Sequence changes in a minibinder designed against a DUF4376 domain-containing protein

The target was a DUF4376 domain-containing protein from Chitiniphilus.

Target sequence: MADKPELDINAARFELLSRLPAWETAERAAGIDHAGRRWLTTPEALQDIRDSLLAGMVPGGVWVDAAREVIPMTLGELQTLWTACVERGAAIYQRRLELEAQIAQMDREQLASFMPSWPEEIVG

Starting binder sequence, the first template: SKEKEKYEKALKNLKKLSGKVFDFLTVESALRGGGERRELHKLAQKIMKTLVDMSEELEEEIYRRFN

A model of the two together, with the target as the first chain:
Amino acid sequence: MADKPELDINAARFELLSRLPAWETAERAAGIDHAGRRWLTTPEALQDIRDSLLAGMVPGGVWVDAAREVIPMTLGELQTLWTACVERGAAIYQRRLELEAQIAQMDREQLASFMPSWPEEIVG
Amino acid sequence: SKEKEKYEKALKNLKKLSGKVFDFLTVESALRGGGERRELHKLAQKIMKTLVDMSEELEEEIYRRFN
């Protein structure tokens, strides 16, 4: 019987590692729940928040949520939304590092079924 | 050989599809929360396991046929 090719577990790990940036991008852009509403967190949406805070003003005293509803918004309220966005972004990056560490320790079976996840998605 | 090249192309295409499916499932998961996201995660693991196993089986077939 001919020897079958040796499993290249390092190649499998590199493949998964190469996909984590796309996962991070998807998580960052998926929106955020804050103050009872969903808000966009696309790169453009985050830039708009930064621009308003840098300028020290909220144009028209309103902000548009992910459902395209126009919501009264004070500068202070926008600052709290921004803080939530910053905290979420930090959590996503820290999770990416955790996932990278997990991939490094996984055996062949674990790598074959690996999908990025959050701890609350893994029940039992 | 020309036959070997056809098999290797099929393997390459399968791996390319697997990557696209992975990325699609990643985006769909990010848009969901709670129990729906949890169930999608379980399904995604099964889908990826199947695709990876298929790729490995095809790779073994190539080795067996041409080595």

All structures and binding outcomes described here were computed, and none was measured.

Mutant 1 carried H41I and Y63E, both in binder helix 2. His41 had rested against target Met115 and Ser117, while Tyr63 had hydrogen-bonded to the backbone of target Asp3 and touched Lys4 and Pro5. The mutant ranked far worse than the template, and no reliable complex was obtained. Losing either ring may have removed support from one end of the helix.

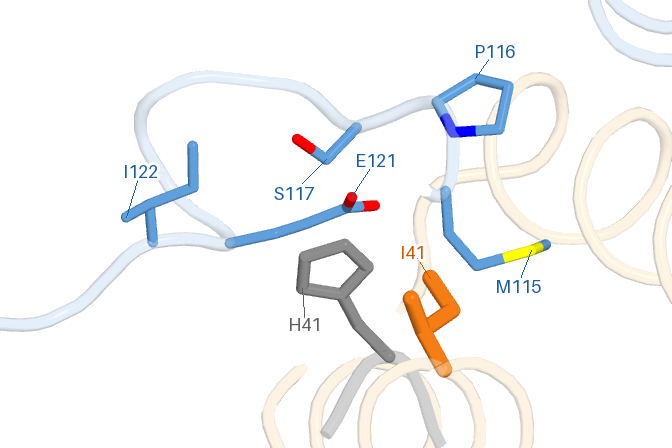
H41I overlaid on the template's pose near target Met115 and Ser117, with the old side chain gray, the new one orange and target residues blue. Here and below, any dashes link polar atoms that lie close in one sampled model; a bond that most other predictions lack is treated as absent in the text.

Mutant 2 combined F22Y and L25Q in helix 1 with A44L and K49Y in helix 2. Phe22 had sat against target Leu16, Arg19 and loop residues Phe114 to Pro116; Leu25 had grazed target Met115, and Ala44 had rested on it. Lys49 had formed a salt bridge with target Glu109 and contacted Ala112 and Ser113. The combination was predicted to be strongly deleterious. Its placement was uncertain, but crowding of target Met115 or loss of the lysine's charge could have contributed.

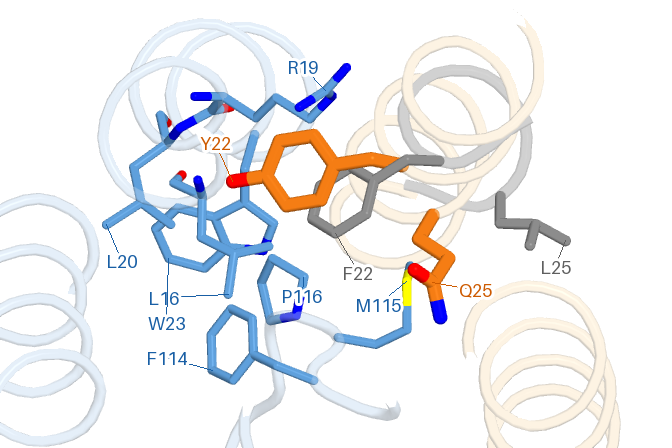
F22Y and L25Q overlaid on the template's pose near target Leu16, Arg19 and Met115.

Mutant 3 contained L25I, A30I, E60K and Y63T. In helix 1, Leu25 had brushed target Met115 and Ala30 had lain against target Ala26 and Glu27; in helix 2, Glu60 had grazed target Lys4, near the Tyr63 contacts. By the model, this mutant was much less likely to bind, and its position was unresolved. A branched side chain may not have fitted the alanine's space.

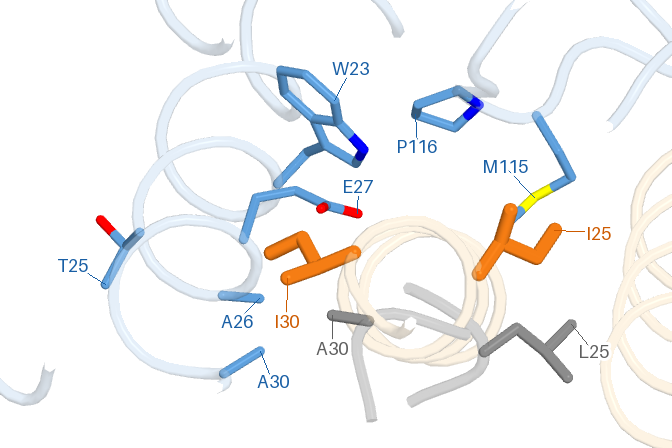
A30I and L25I overlaid on the template's pose near target Ala26, Glu27 and Met115.

Mutant 4 introduced D23N in helix 1 and E59L in helix 2. Asp23 had only skimmed target Arg19 and Ala22, and Glu59 had lacked a persistent partner. The pair was predicted to be neutral and was not retained. Asn23 still skimmed target Ala22 and Leu59 reached target Pro5, while Phe22 lost target Phe114, suggesting minor adjustments with no net benefit.

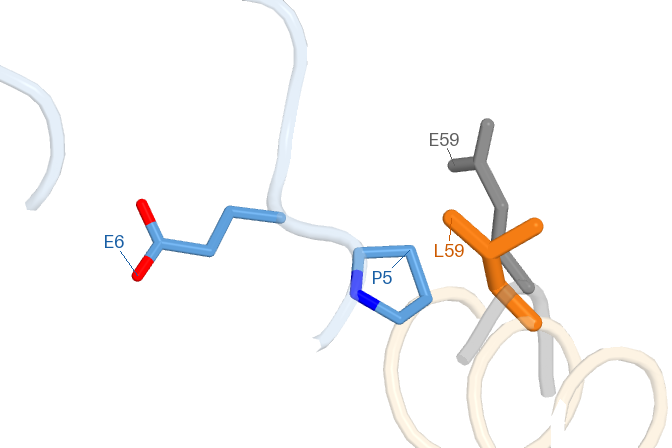
E59L beside target Pro5 and Glu6.

Mutant 5 paired F22H, at the ring lying between target Arg19 and the Met115 loop, with V52F, where the helix 2 valine had touched target Ala112. Its rank was about level with the template, which was kept. His22 preserved contact with target Arg19, Met115 and Pro116 but lost Leu16 and Phe114, and Leu31 left target Ala30. Phe52 extended to target Leu7 and Arg108, so gains and losses may have cancelled.

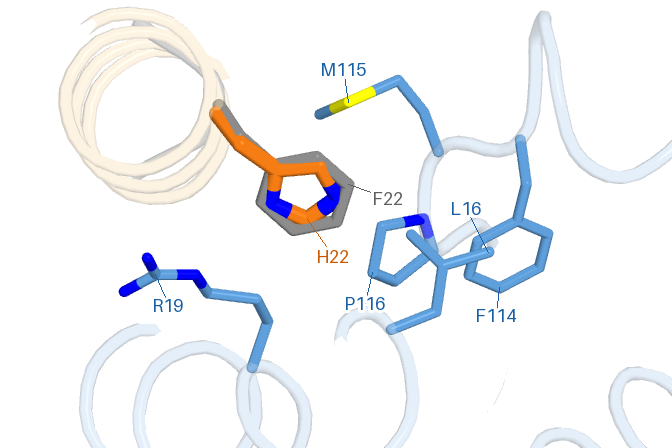
F22H among target Leu16, Arg19 and Phe114 to Pro116.

Mutant 6 carried A30L, L31M, K49A and E60M. Binder Ala30 and Leu31 had covered target Ala26, Glu27 and Ala30, Lys49 had paired with target Glu109, and Glu60 had grazed target Lys4. It ranked far worse, with no dependable binding mode. Added bulk at binder position 30 and removal of the salt bridge were both plausible causes.

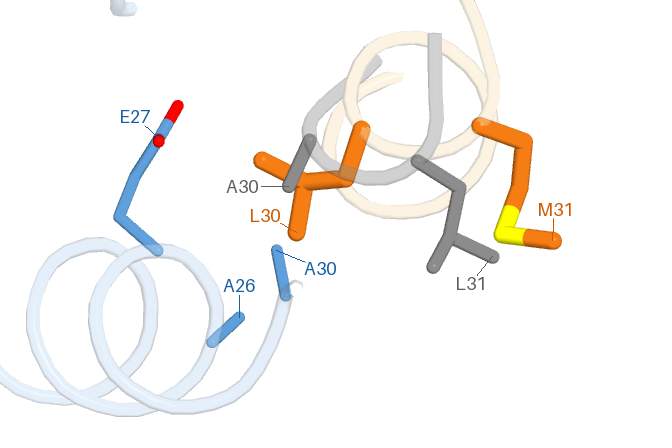
A30L and L31M beside target Ala26, Glu27 and Ala30.

Mutant 7 combined G19R and L31R in helix 1 with M48Q and K49R in helix 2. Gly19 had lightly touched target Arg19, Leu31 had met target Ala30, Met48 had lain on target Met115, and Lys49 had bridged to target Glu109. The model judged it less likely to bind. Binder Arg19 lay against target Glu15 and the like-charged target Arg19 without a salt bridge. Gln48 and Arg49 kept their predecessors' main partners, but Arg31 scarcely reached target Ala30 and Phe22 lost target Phe114. Uncompensated repulsion and reduced nonpolar contact may have been responsible.

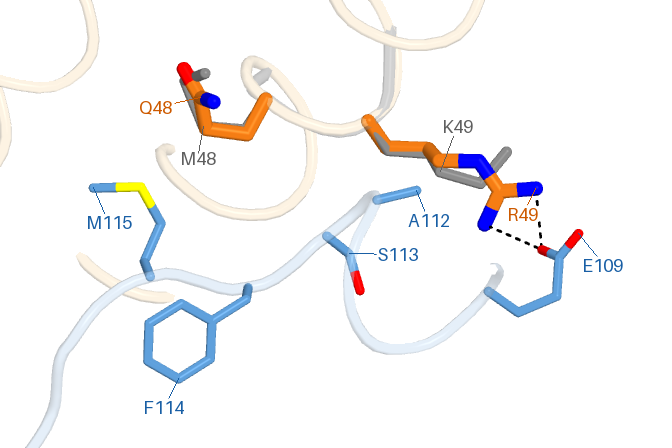
K49R and M48Q beside target Glu109, Ala112 and Met115.

Mutant 8 joined G19R and V52F, replacing the residues that had faced target Arg19 and Ala112, respectively. These changes were predicted to be beneficial, and it became the template. Binder Arg19 now formed a salt bridge with target Glu15 and a hydrogen bond to Ser18, which probably offset its proximity to target Arg19. Phe52 covered target Leu7 and Ala112, although Phe22 lost target Phe114. Neither change was tested alone.

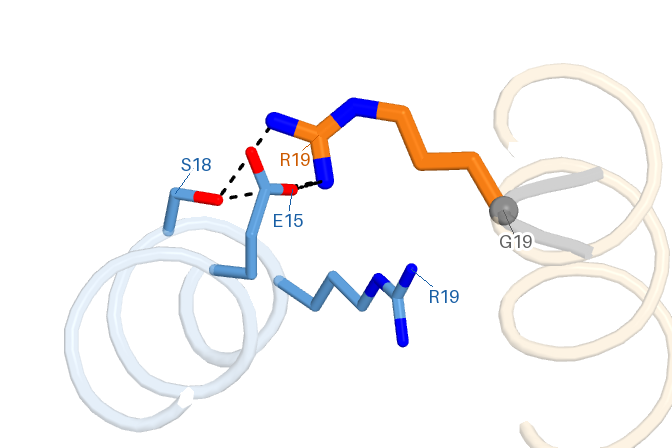
G19R beside target Glu15, Ser18 and Arg19.

Mutant 9 contained R19K, H41I, K49R and Y63K. In the new template, binder Arg19 had engaged target Glu15 and Ser18, His41 target Met115 and Ser117, Lys49 target Ala112 and Ser113, and Tyr63 target Ala2 and Pro5. Predicted binding became much less likely, and the binder could not be placed reliably. As in mutant 1, both His41 and Tyr63 were replaced, leaving their roles unseparated.

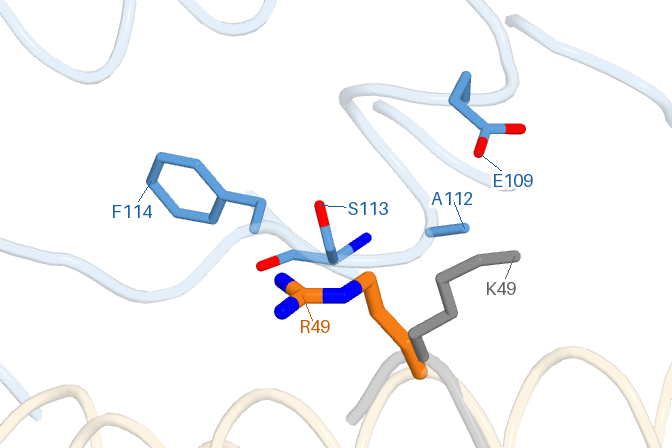
K49R overlaid on the template's pose near target Glu109, Ala112 and Ser113.

Mutant 10 introduced L25F, R37I and A44V. Leu25 and Ala44 had bordered target Met115, and Arg37, in helix 2, had formed salt bridges with target Glu27 and Glu121. The set was predicted to be strongly deleterious. Phe25 and Val44 made much the same contacts as before and Gln45 gained target Ser113, but Ile37 had no lasting partner. Loss of the positive charge facing the glutamates was the likeliest explanation.

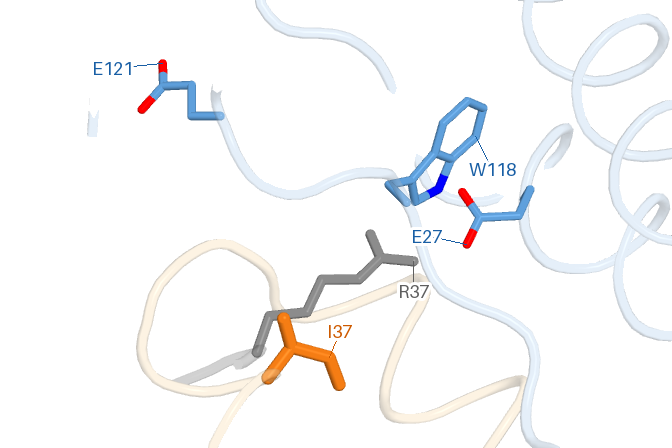
R37I near target Glu27, Trp118 and Glu121.

Mutant 11 carried F22W, A44I, M48L and K49R. Phe22, Ala44 and Met48 had surrounded target Met115, with Lys49 alongside at target Ala112 and Ser113. It ranked far below the template and yielded no trustworthy complex. Several larger or branched side chains together may have crowded the methionine.

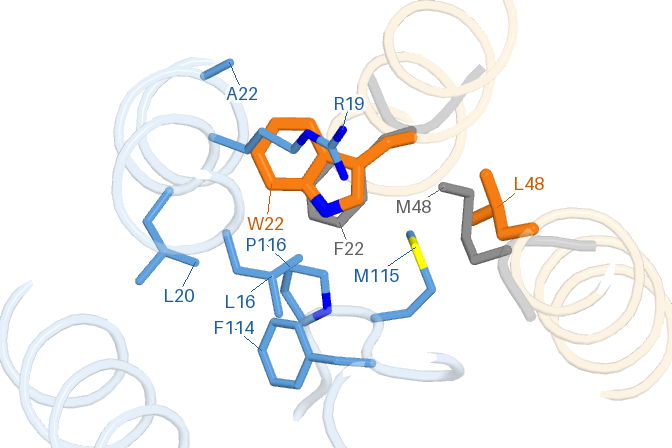
F22W and M48L overlaid on the template's pose near target Arg19, Met115 and Pro116.

Mutant 12 combined L25G, E56R and Y63W. Leu25 had grazed target Met115; in helix 2, Glu56 had paired with target Arg108 and Tyr63 had touched target Ala2 and Pro5. By the model it was far less likely to bind, with no settled orientation. The charge reversal could have repelled target Arg108, and glycine could have loosened helix 1.

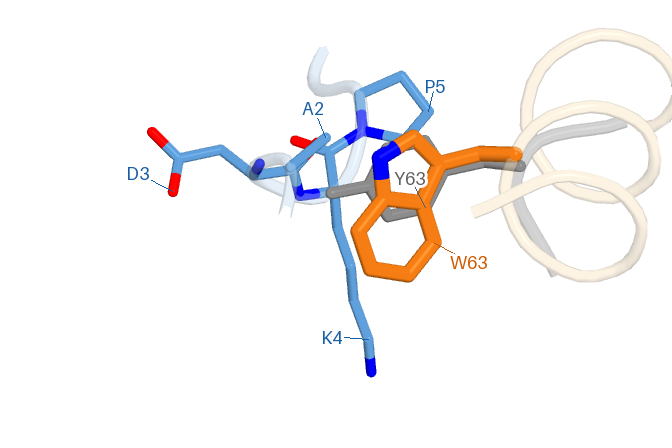
Y63W overlaid on the template's pose near target Ala2 to Pro5.

Mutant 13 contained D23N, S29L, M48Q and E60K. Asp23 had skimmed target Ala22 and Met48 had rested on target Met115, whereas Ser29 (helix 1) and Glu60 had made no regular contact. It ranked better and replaced the template. Leu29 met target Met115, Lys60 brushed target Pro5, and Asn23 still skimmed target Ala22. Gln48 and binder Ser18 hydrogen-bonded to target Arg19, and His41 to the target Met115 backbone. This polar network may have helped, although M48Q had not produced it in mutant 7.

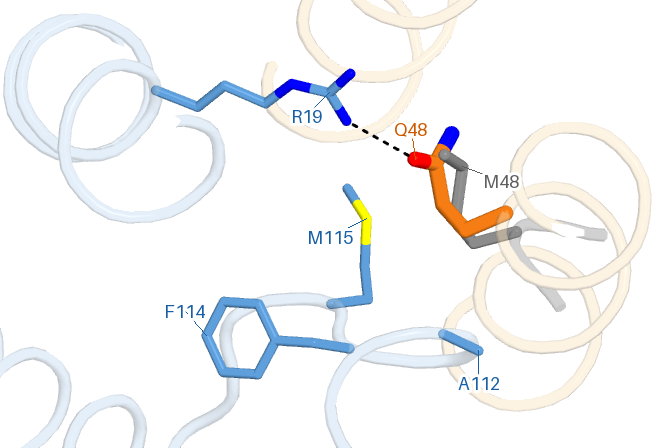
M48Q beside target Arg19 and Met115.

Mutant 14 introduced T26V, G35E and E39R. Thr26, in helix 1, had lain against target Trp23, while Gly35 and Glu39, in helix 2, had no stable partners. The model found it more likely to bind, and it was adopted as the template. Val26 touched both target Trp23 and Pro116, and Gln45 gained target Met115. Exchanging a hydroxyl for a methyl plausibly suited this nonpolar patch, but Glu35 and Arg39, though free of target contacts, may have stabilized the helix.

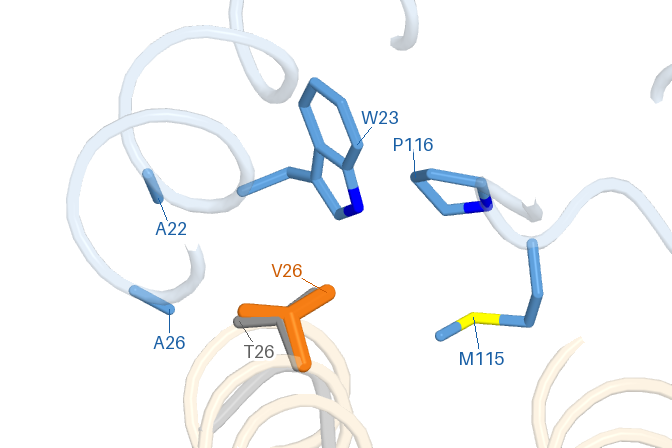
T26V beside target Trp23 and Pro116.

Mutant 15 paired Q45I and E56K in helix 2, where Gln45 had touched target Met115 and Glu56 had bridged to target Arg108. The changes were predicted to be deleterious. Ile45 added target Ser113, but Lys56 found no partner, Val26 lost target Pro116, and Lys49 lost its backbone hydrogen bond to target Ala112. As in mutant 12, charge reversal opposite the arginine was a likely contributor.

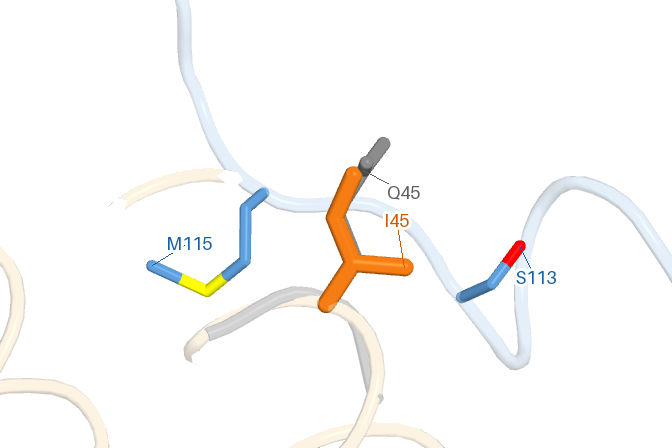
Q45I beside target Ser113 and Met115.

Mutant 16 carried R19N and K49N, at binder residues that had formed salt bridges with target Glu15 and Glu109, respectively. It ranked far worse, and its docking was uncertain. Short, uncharged asparagines presumably could not replace the long cationic side chains.

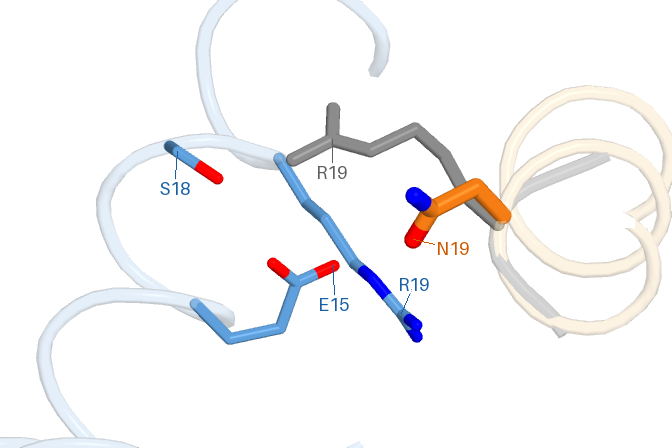
R19N overlaid on the template's pose near target Glu15, Ser18 and Arg19.

Mutant 17 combined K15I, R19N, F22Y and Q45Y. Lys15, in helix 1, had grazed target Arg19, binder Arg19 had engaged target Glu15 and Ser18, and Phe22 and Gln45 had flanked target Met115. A strongly deleterious effect was predicted. Asn19 and Tyr22 hydrogen-bonded to target Arg19, Ile15 lost contact, and Tyr45 shifted to target Ser113 and Val123. The bridge to target Glu15 vanished, as did links from Val26, His41 and Gln48 to target Met115 or Pro116. The new hydrogen bonds apparently did not compensate.

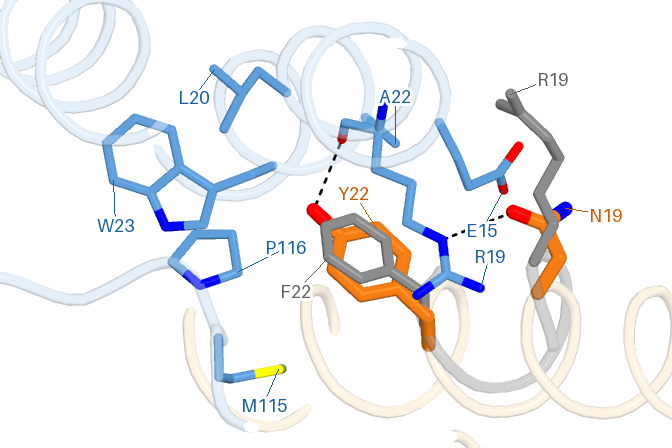
F22Y and R19N near target Glu15, Arg19 and Met115.

Mutant 18 contained F22D, A30R, G33N and R37K. Phe22 had contacted target Arg19, Met115 and Pro116, binder Ala30 target Ala26 and Glu27, and Arg37 target Glu27; Gly33, in the binder's loop, had no regular partner. The mutant was much less likely to bind, by the model, and lacked a credible pose. Replacing the ring with a charge, or enlarging the alanine, may have disrupted the fit.

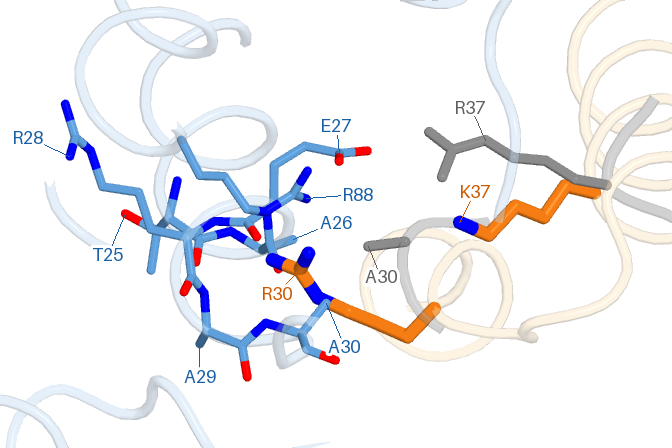
A30R and R37K overlaid on the template's pose near target Ala26, Glu27 and Arg88.

Mutant 19 introduced R19K, F22W, K49R and K60E. Binder Arg19 and Lys49 had paired with target Glu15 and Glu109, Phe22 had lain on target Arg19, Met115 and Pro116, and Lys60 had touched target Pro5. The predicted effect was neutral, so the template stood. Trp22 added target Leu16, Phe114 and a hydrogen bond to the Arg19 backbone, and Arg49 preserved the lysine's contacts. Against this, Lys19 lost the salt bridge, Glu60 left target Pro5, and Gln48 lost its hydrogen bond. The larger ring may have balanced these losses.

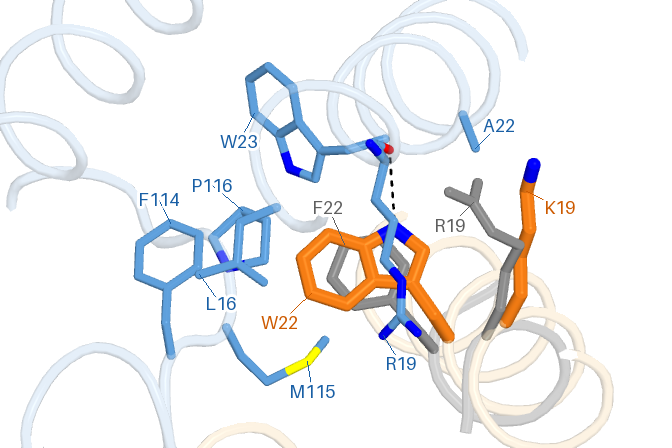
F22W and R19K near target Leu16, Arg19 and Phe114 to Pro116.

The best design was mutant 14, which ranked far better than the starting binder and had a confidently predicted interface. It carried G19R, D23N, T26V, S29L, G35E, E39R, M48Q, V52F and E60K.

Final binder sequence: SKEKEKYEKALKNLKKLSRKVFNFLVVELALRGGEERRRLHKLAQKIQKTLFDMSEELEKEIYRRFN

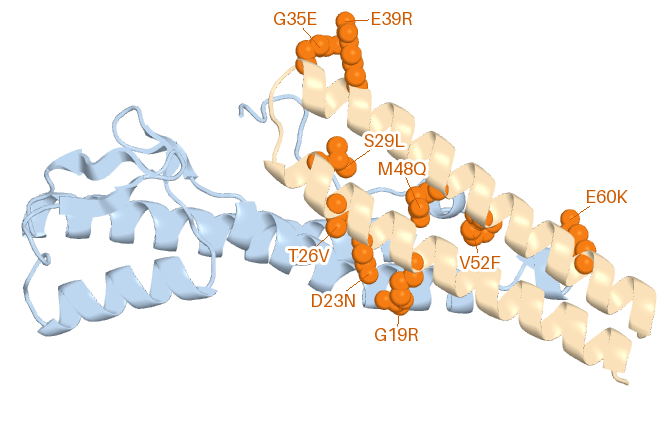
The final complex, with the target pale blue, the binder pale orange and side chains differing from the start as orange spheres.

Overall, the predictions favored a binder that enclosed target Met115 and Pro116, using an aromatic ring at binder position 22, valine at 26, histidine at 41 and alanine at 44, with Phe52 covering target Ala112. Around this center they favored complementary charges: binder Arg19 for target Glu15, Arg37 for target Glu27, lysine or arginine at 49 for target Glu109, and Asp53 and Glu56 for target Arg108. Binder Ser18 and Gln48 supplied hydrogen bonds to target Arg19. The predictions argued against enlarging binder positions 30 or 44, placing a positive charge at 56, removing the charge at 37 or 49, using asparagine at 19, or replacing Tyr63. Because every mutant carried several changes, these preferences remained inferences from combinations.